# Side chains at the interface of a minibinder and TOL_0841

The target is the UPF0102 protein TOL_0841 from Gammaproteobacteria.

Target sequence: MWIPRNKAKSSASKGKTGDSSHRAAGERRELDAEEWLIQRGFVPITRNYRTRGGEIDLIMRDADTLVFVEVRYRKTTEHGTGAETITYHKQQRLRRAALHYLQKHFGSREPPCRFDVMSGTGDPVIFEWISNAF

Starting binder sequence: MSPEERRIYQLGEEGDKLQVNFMVLIEDALEIESEELLRRVKEIYAGAKAVLADLKKYAGFKEARELIAEVEALIREVEEEIRKVRERMRREA

Predicted starting complex, target first:
Amino acid sequence: MWIPRNKAKSSASKGKTGDSSHRAAGERRELDAEEWLIQRGFVPITRNYRTRGGEIDLIMRDADTLVFVEVRYRKTTEHGTGAETITYHKQQRLRRAALHYLQKHFGSREPPCRFDVMSGTGDPVIFEWISNAF
Amino acid sequence: MSPEERRIYQLGEEGDKLQVNFMVLIEDALEIESEELLRRVKEIYAGAKAVLADLKKYAGFKEARELIAEVEALIREVEEEIRKVRERMRREA
């Protein structure tokens, strides 16, 4: 019924054998962040969870806690550290998408959860993990 | 944070939950028995009306005015869904 943003490989436009270089680079950074967290004991659940009200780059589990992860990448650190604060509006969109996920999969239960940020810089990428970012 | 700002935050969180509950409910509407769907949509309607009434007490605050607009839009969507569900029930009868 309600259609989330279906850009995840939707063939709505002219078909191409691959994604644009910008999208492909973004997906690679998300996969890199996911692997980084797996090495630290996280369990992957899903990538690119999209709703009408927002989206989440990674949903993972750290022990019994659901972790909603925003992955950010900057080619250089010329604008300061990679630990920049997520804007209020972006936080709201992340919270709404997380609430949607929780409602779909847990209903009235309220599992422990948090929001983390993976801030990547450079090539090869170096990640800074900000646990419980907001 | 003042008591008023704290209350506005609480009402915003309640509004967010109602918005998301409605979104999930209409995504699953065809899989839900019509009488149960109507009951759940009416619960969301009642909650949204209550949040709106409380938000209007704080209409002097910009944040509250923005939330009022969002909740009013939600109420209109919910009213339309109630009409759709009632029509579906008539066709089933």
């Amino acid at each position: 019924m309600w259609i989330p943003r279906n850009k995840a490989k939707s063939s709505a436009s002219k078909g191409k054998t691959g994604d644009s270089s910008h999208r492909a680079a973004g997906e690679r950074r998300e996969l890199d962040a996911e692997e980084w967290l797996i090495q630290r004991g996280f369990v992957p659940i899903t990538r690119n969870y999209r709703t009408r009200g927002g989206e989440i780059d990674l949903i993972m589990r750290d022990a019994d806690t659901l972790v909603f992860v925003e992955v950010r990448y900057r080619k250089t650190t010329e604008h300061g550290t990679g630990a920049e604060t997520i804007t209020y509006h972006k936080q709201q969109r992340l919270r709404r998408a997380a609430l949607h996920y929780l409602q779909k999969h847990f209903g009235s239960r309220e599992p422990p959860c948090r929001f983390d940020v993976m801030s990547g810089t450079g090539d090869p990428v170096i990640f800074e993990w900000i646990s419980n970012a907001f | 944070m003042s008591p008023e700002e704290r209350r506005i935050y609480q009402l915003g969180e309640e509004g967010d939950k109602l918005q998301v509950n409605f979104m999930v409910l209409i995504e699953d509407a065809l899989e839900i028995e019509s009488e149960e769907l109507l009951r759940r949509v009416k619960e969301i309607y009642a909650g949204a009306k209550a949040v709106l009434a409380d938000l209007k007490k704080y209409a002097g605050f910009k944040e509250a005015r923005e939330l009022i607009a969002e909740v009013e839009a939600l109420i209109r969507e919910v009213e339309e869904e109630i009409r759709k569900v009632r029509e579906r029930m008539r066709r089933e009868a």

All structures and binding outcomes here are predictions from computed target–binder complexes, not measurements.

## Binder helices 1 and 3 and the target's arginines

Trial 1 combines p.Ala29Tyr in binder helix 1 with p.Glu77Trp in helix 3. Ala29 has no stable target contact, while Glu77 forms a salt bridge with target Arg52. The pair is expected to reduce affinity greatly, and the variant cannot be placed reliably on the target. Lost charge pairing or added bulk could be responsible.

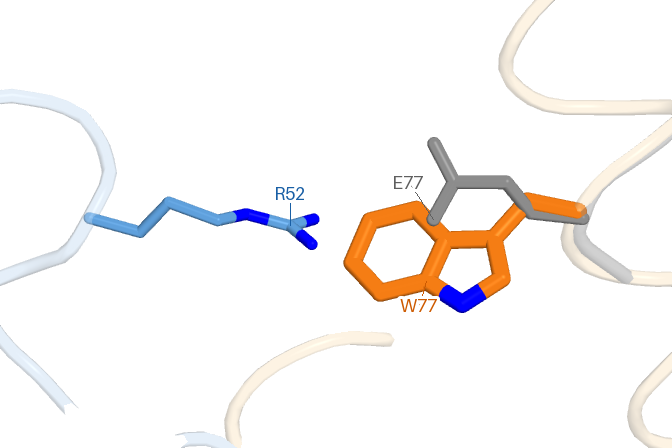
The p.Glu77Trp variant is overlaid on the earlier pose, with the old side chain gray, the new one orange and target Arg52 blue. Dashes in these pictures mark polar contacts in a single prediction; the text follows the consensus of the predictions, so the two can differ.

Trial 2 makes p.Lys84Glu in helix 3, where the lysine has no consistent target partner. Predicted affinity falls, and the binding arrangement becomes uncertain. The contacts do not explain why.

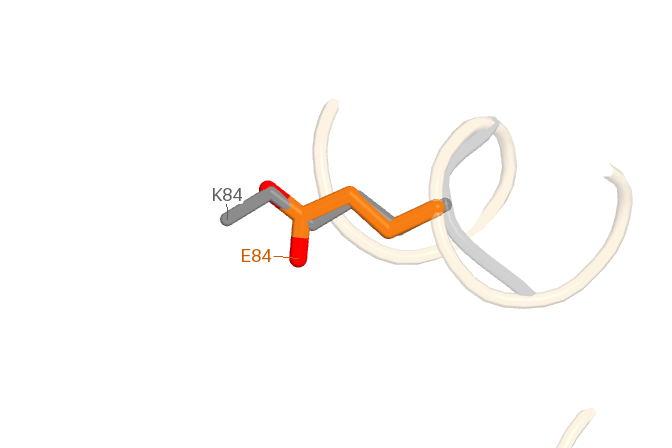
The p.Lys84Glu variant is overlaid on the earlier pose, with no target residue near enough to draw.

Trial 3, p.Glu13Ile, replaces a helix 1 glutamate that also lacks a regular partner. It is expected to enhance affinity, so the variant replaces the starting design as the parent sequence, the basis for comparison. Ile13 rests against target Arg95, which gains a salt bridge to binder Asp16. Arginine has a hydrocarbon stem, and isoleucine may steady it while aspartate engages the charged tip.

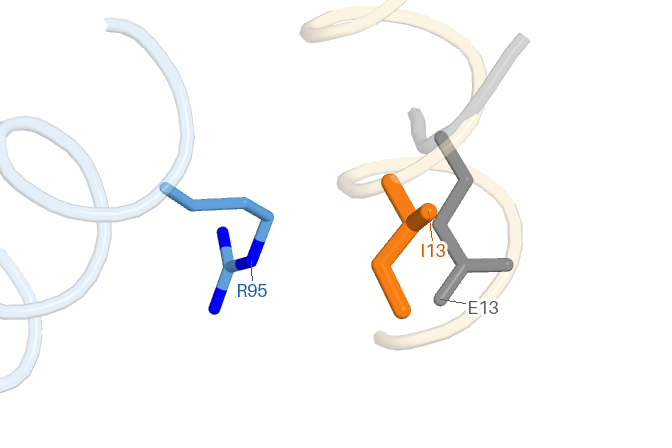
Substitution p.Glu13Ile is shown beside target Arg95.

Trial 4 tests that helix 1 aspartate with p.Asp16Leu. Asp16 hydrogen-bonds to target Gln92 and forms salt bridges with target Arg95 and Arg96. A reduction in affinity is expected. Leucine still touches both arginines but cannot make the polar bonds, which probably explains the loss. Binder Ile13 and Glu70 lose contacts too.

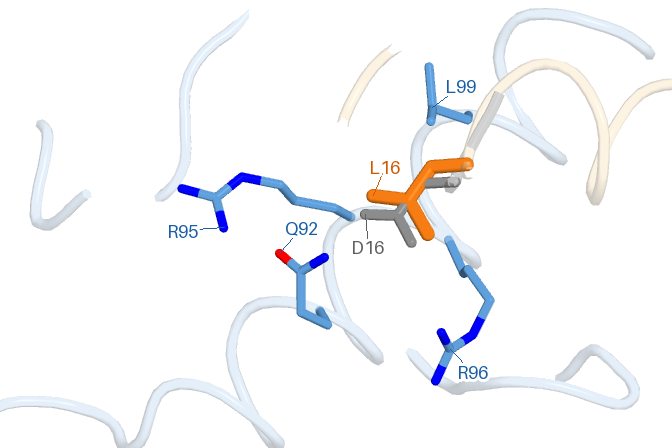
Substitution p.Asp16Leu appears with target Gln92, Arg95, Arg96 and Leu99.

## The target's N-terminal loop and the helix around His100

Trial 5 pairs p.Ile26Gly in helix 1 with p.Glu81Ala in helix 3. Neither original residue contacts the target consistently. Together they are expected to enhance affinity, and both substitutions enter the parent sequence. The binder shifts, Gly26 grazes target Trp2 and Ile3, and binder Phe22, Leu25, Leu37 and Ala81 gather around Trp2. Smaller residues plausibly open a hydrophobic pocket for the tryptophan, though neither substitution can be credited alone.

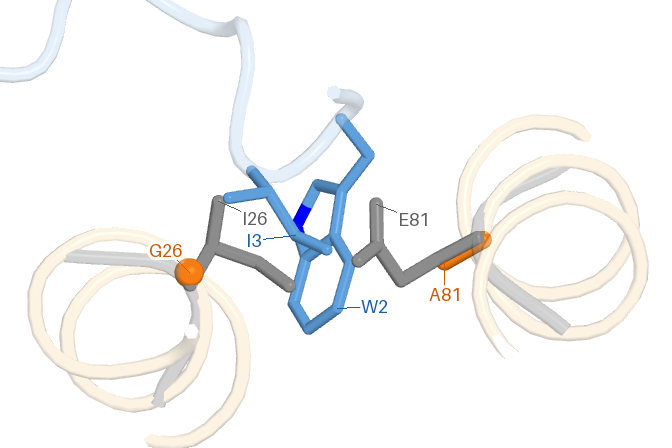
Substitutions p.Ile26Gly and p.Glu81Ala appear near target Trp2 and Ile3, with the old binder overlaid on the new pose.

Trial 6 introduces p.Val20Trp in helix 1, where valine nestles against target Arg96, Leu99 and His100. Expected affinity drops sharply, and no dependable binding arrangement emerges. The indole ring is probably too large for this close meeting of helices.

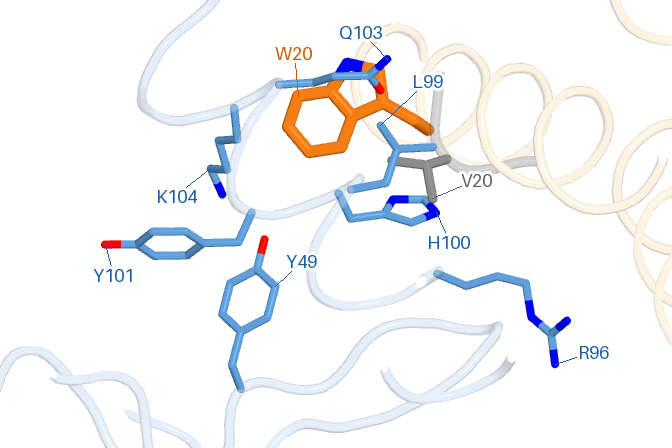
Substitution p.Val20Trp is shown among target residues including Arg96, Leu99 and His100.

Trial 7, p.Leu25Pro, changes a helix 1 residue lying against target Trp2. This is expected to reduce affinity severely, and the binder's placement is uncertain. Proline lacks the backbone NH used in helical hydrogen bonding, so it may distort the helix as well as remove part of the pocket.

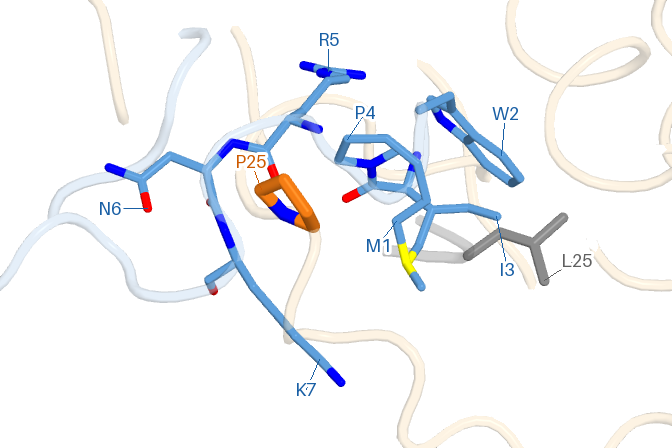
The p.Leu25Pro variant is overlaid on the earlier pose beside target Met1 through Lys7.

Trial 8 makes p.Val24Leu in helix 1, where valine touches target His100, Gln103 and Lys104. A large reduction in affinity is predicted. Leucine keeps His100 and Gln103 but loses Lys104, whose salt bridge to binder Asp28 also disappears. Even one extra carbon and a different branch point seem enough to upset the fit.

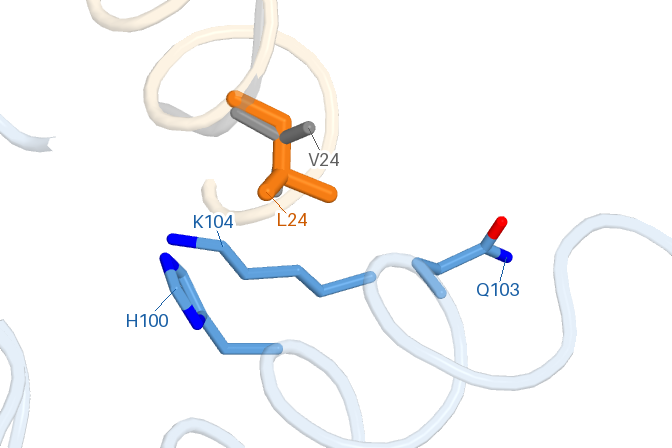
Substitution p.Val24Leu faces target His100, Gln103 and Lys104.

Trial 9 applies p.Lys84Glu to the current parent sequence, in which Lys84 lies against target Met1 and Trp2. This time it is expected to enhance affinity, and it is carried forward. Glu84 touches target Met1 through Ile3 and hydrogen-bonds to the backbone of Trp2 and Ile3. Binder Phe22 and Glu27 gain hydrogen bonds to target Trp2 and Ser11, respectively. A carboxylate suits exposed backbone NH groups, and the shift in trial 5 probably brings them within reach. A substitution's value depends on its surroundings.

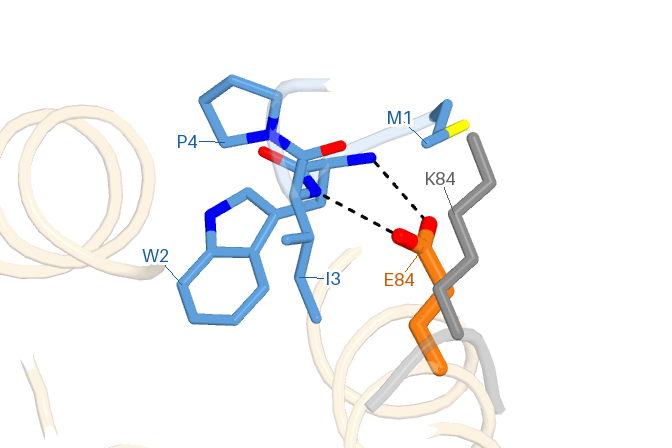
Substitution p.Lys84Glu appears with target Met1, Trp2, Ile3 and Pro4.

## Around target Gln92, Arg96, Lys104 and Arg52

Trial 10 combines p.Gln19Asp in helix 1 with p.Glu70Asp in helix 3. Gln19 leans on target Arg96, while Glu70 forms a salt bridge with it and a hydrogen bond with target Gln92. The combination is expected to reduce affinity. Asp19 gains a salt bridge to Arg96, but Asp70 holds no lasting contact. The shorter acid may fail to reach, although the two effects cannot be separated.

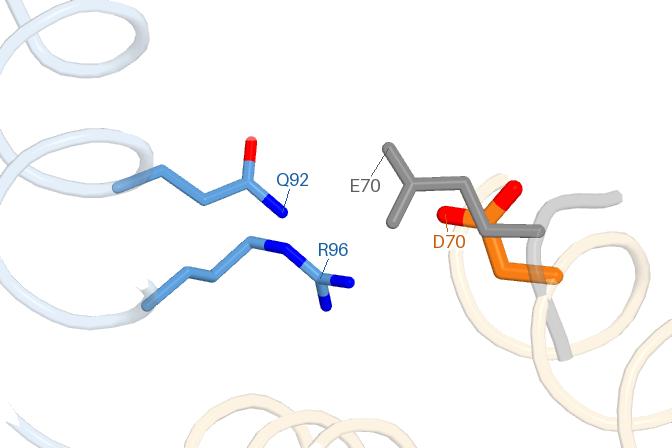
Substitution p.Glu70Asp is shown with target Gln92 and Arg96.

Trial 11 is p.Glu27Ser in helix 1. Glu27 hydrogen-bonds to target Ser11 and His100 and pairs with the charge of target Lys104. Predicted affinity falls steeply. Serine only brushes target Pro4 and Lys104, and binder Asp16 loses its hydrogen bond to target Gln92. Glutamate's length and charge likely let it hold the target's loop and helix at once.

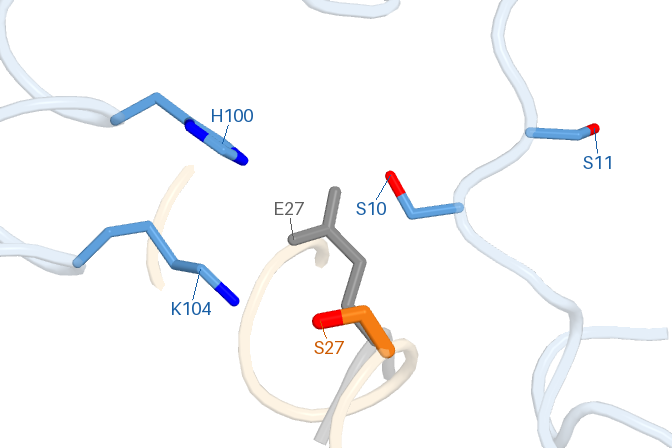
Substitution p.Glu27Ser appears among target Ser10, Ser11, His100 and Lys104.

Trial 12 joins p.Met23Tyr in helix 1 with p.Glu63Leu in helix 3. Met23 touches target Arg52, and Glu63 has no regular partner. Enhanced affinity is expected, and both substitutions join the parent sequence. Tyr23 stays against Arg52, while Leu63 meets target Tyr88. Binder Tyr9 gains a hydrogen bond to target Gln91, and binder Glu77 a salt bridge to Arg52. An aromatic ring beside arginine and a leucine beside tyrosine are both plausible contributors.

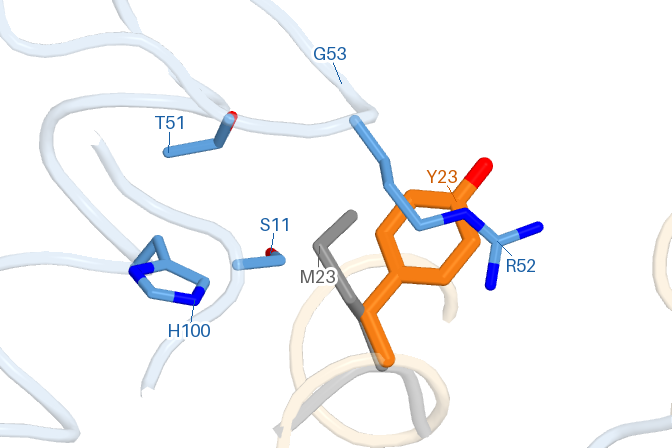
Substitution p.Met23Tyr is shown with target Ser11, Thr51, Arg52, Gly53 and His100.

Trial 13, p.Glu70Gln, alters the helix 3 glutamate bonded to target Gln92 and Arg96. Expected affinity is about the same, and the parent sequence keeps Glu70. Glutamine hydrogen-bonds to both partners. Read alongside trial 10, this suggests that reach matters more than charge here.

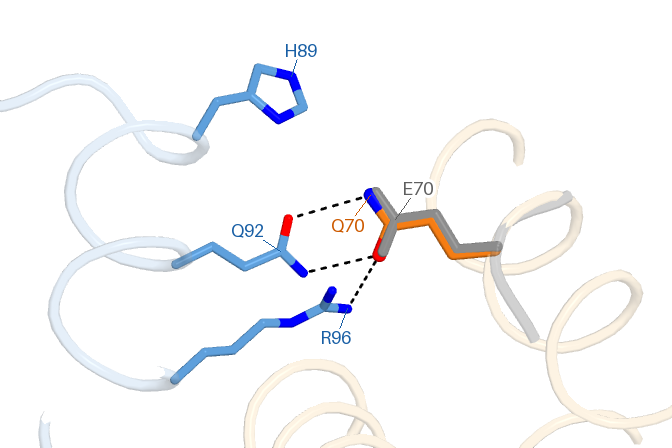
Substitution p.Glu70Gln faces target His89, Gln92 and Arg96.

Trial 14 makes p.Val24Gln and p.Gly26Tyr in helix 1. Val24 sits against target His100, Gln103 and Lys104, while Gly26 skims target Trp2 and Pro4. The pair is expected to reduce affinity greatly, and the modelled complex is unreliable. Glutamine may fit poorly in valine's place, tyrosine may fill the space for Trp2, or both.

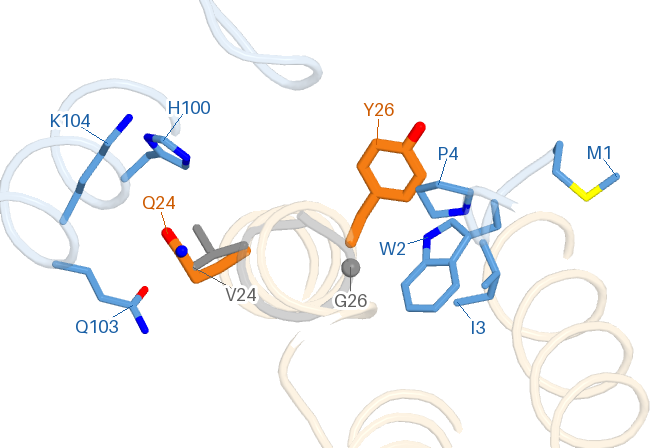
Substitutions p.Val24Gln and p.Gly26Tyr appear with target Met1 through Pro4, His100, Gln103 and Lys104.

Trial 15, p.Asp16His, returns to the helix 1 aspartate that engages target Gln92, Arg95 and Arg96. A large loss of affinity is predicted. Histidine hydrogen-bonds to Gln92 and Arg96, but the salt bridges vanish, and binder Tyr9, Ile13 and Gln19 lose contacts. Together with the leucine variant, this points to a need for negative charge.

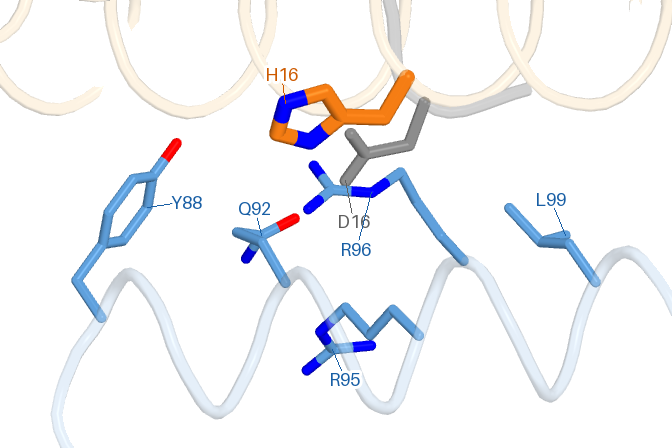
Substitution p.Asp16His is shown with target Tyr88, Gln92, Arg95, Arg96 and Leu99.

## Around target Tyr88 and the N-terminus

Trial 16 combines p.Leu30Val in helix 1 with p.Glu66Lys in helix 3. Leu30 touches target Pro4 and Asn6, and Glu66 hydrogen-bonds to target His89. Little change in affinity is expected, and neither substitution is kept. Val30 adds contact with target Lys7, while Lys66 loses the hydrogen bond and only grazes target Tyr88 and Gln92. The effects may be small or may cancel.

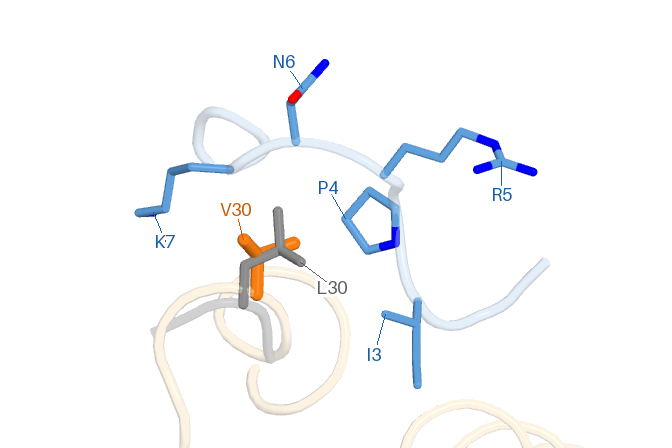
Substitution p.Leu30Val lies beside target Ile3 through Lys7.

Trial 17 makes p.Glu66Tyr and p.Ile82Leu in helix 3. Glu66 bonds to target His89, whereas Ile82 has no persistent target contact. Predicted affinity holds about level, so the parent sequence stands. Tyr66 rests on target Tyr88 and hydrogen-bonds to target Gln92, and Leu82 remains unengaged. These gains may be offset as binder Asp16 and Val24 lose packing against target Gln92 and Lys104, respectively.

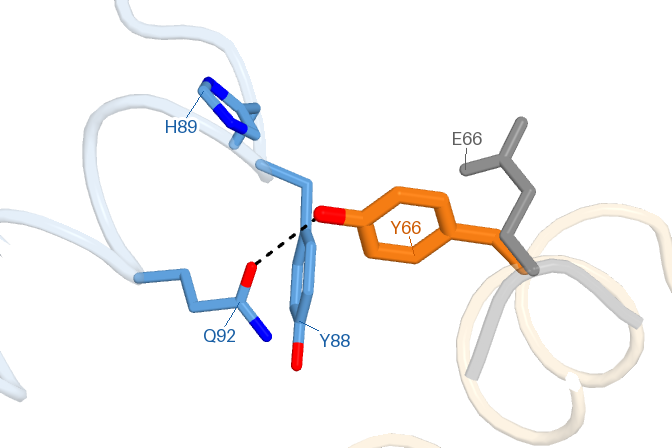
Substitution p.Glu66Tyr appears with target Tyr88, His89 and Gln92.

Trial 18, p.Arg88Asn, replaces a helix 3 arginine that just reaches target Ile3. Affinity is expected to be essentially unchanged, and the substitution is not retained. Asparagine makes similarly faint contact, and binder Leu30 now touches Ile3. Binder position 88 probably contributes little with either residue.

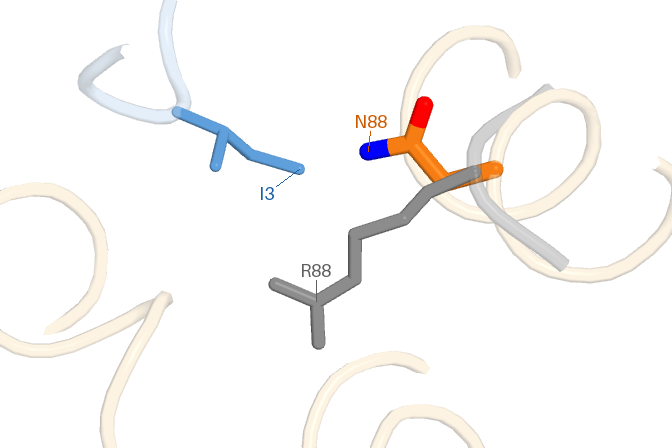
Substitution p.Arg88Asn is shown near target Ile3.

Trial 19 makes p.Val41Ala in helix 2, where valine touches target Trp2. No appreciable change in affinity is predicted, and Val41 stays. Alanine loses that contact, while binder Leu30 gains packing with target Lys7 and binder Glu27 loses it with target Ser11. The rest of the pocket may suffice to hold the tryptophan.

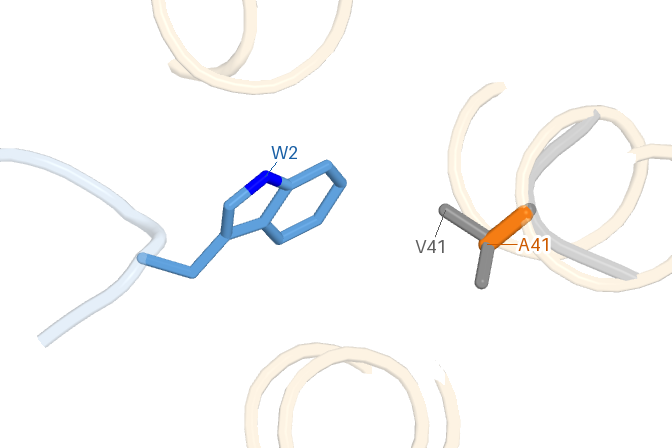
Substitution p.Val41Ala is shown beside target Trp2.

## The whole interface

The best design overall comes from trial 12 and carries p.Glu13Ile, p.Met23Tyr, p.Ile26Gly, p.Glu63Leu, p.Glu81Ala and p.Lys84Glu. Together these are expected to enhance affinity greatly over the start, and the interface is modelled with confidence.

Final binder sequence: MSPEERRIYQLGIEGDKLQVNFYVLGEDALEIESEELLRRVKEIYAGAKAVLADLKKYAGFKLARELIAEVEALIREVEEAIREVRERMRREA

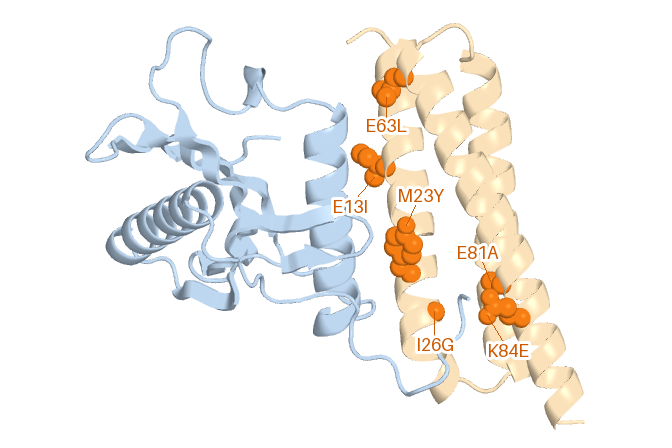
The final complex shows the target in pale blue and the binder in pale orange, with side chains that differ from the start as orange spheres.

Against the target's positively charged helix, the predictions favor acidic binder residues around compact hydrophobic ones. Binder Asp16 pairs with target Arg95 and Arg96, with binder Ile13 alongside, and binder Glu27 spans target Ser11, His100 and Lys104. Valine suits binder positions 20 and 24, while position 70 takes a polar side chain as long as glutamate or glutamine.

For the target's N-terminal loop, the predictions favor room for its Trp2: small residues at binder positions 26 and 81, hydrophobic walls at 22, 25 and 37, and, once that pocket exists, glutamate at 84 to meet the loop's backbone. Binder Tyr23 and Leu63 are favored as a pair, facing target Arg52 and Tyr88. Binder positions 30, 41, 66, 82 and 88 tolerate the substitutions tried.

The changes to avoid in the binder, by these predictions, are larger side chains at 20 or 24, proline at 25, loss of the acid at 16 or 27, and probably bulk at 26 or a shorter side chain at 70.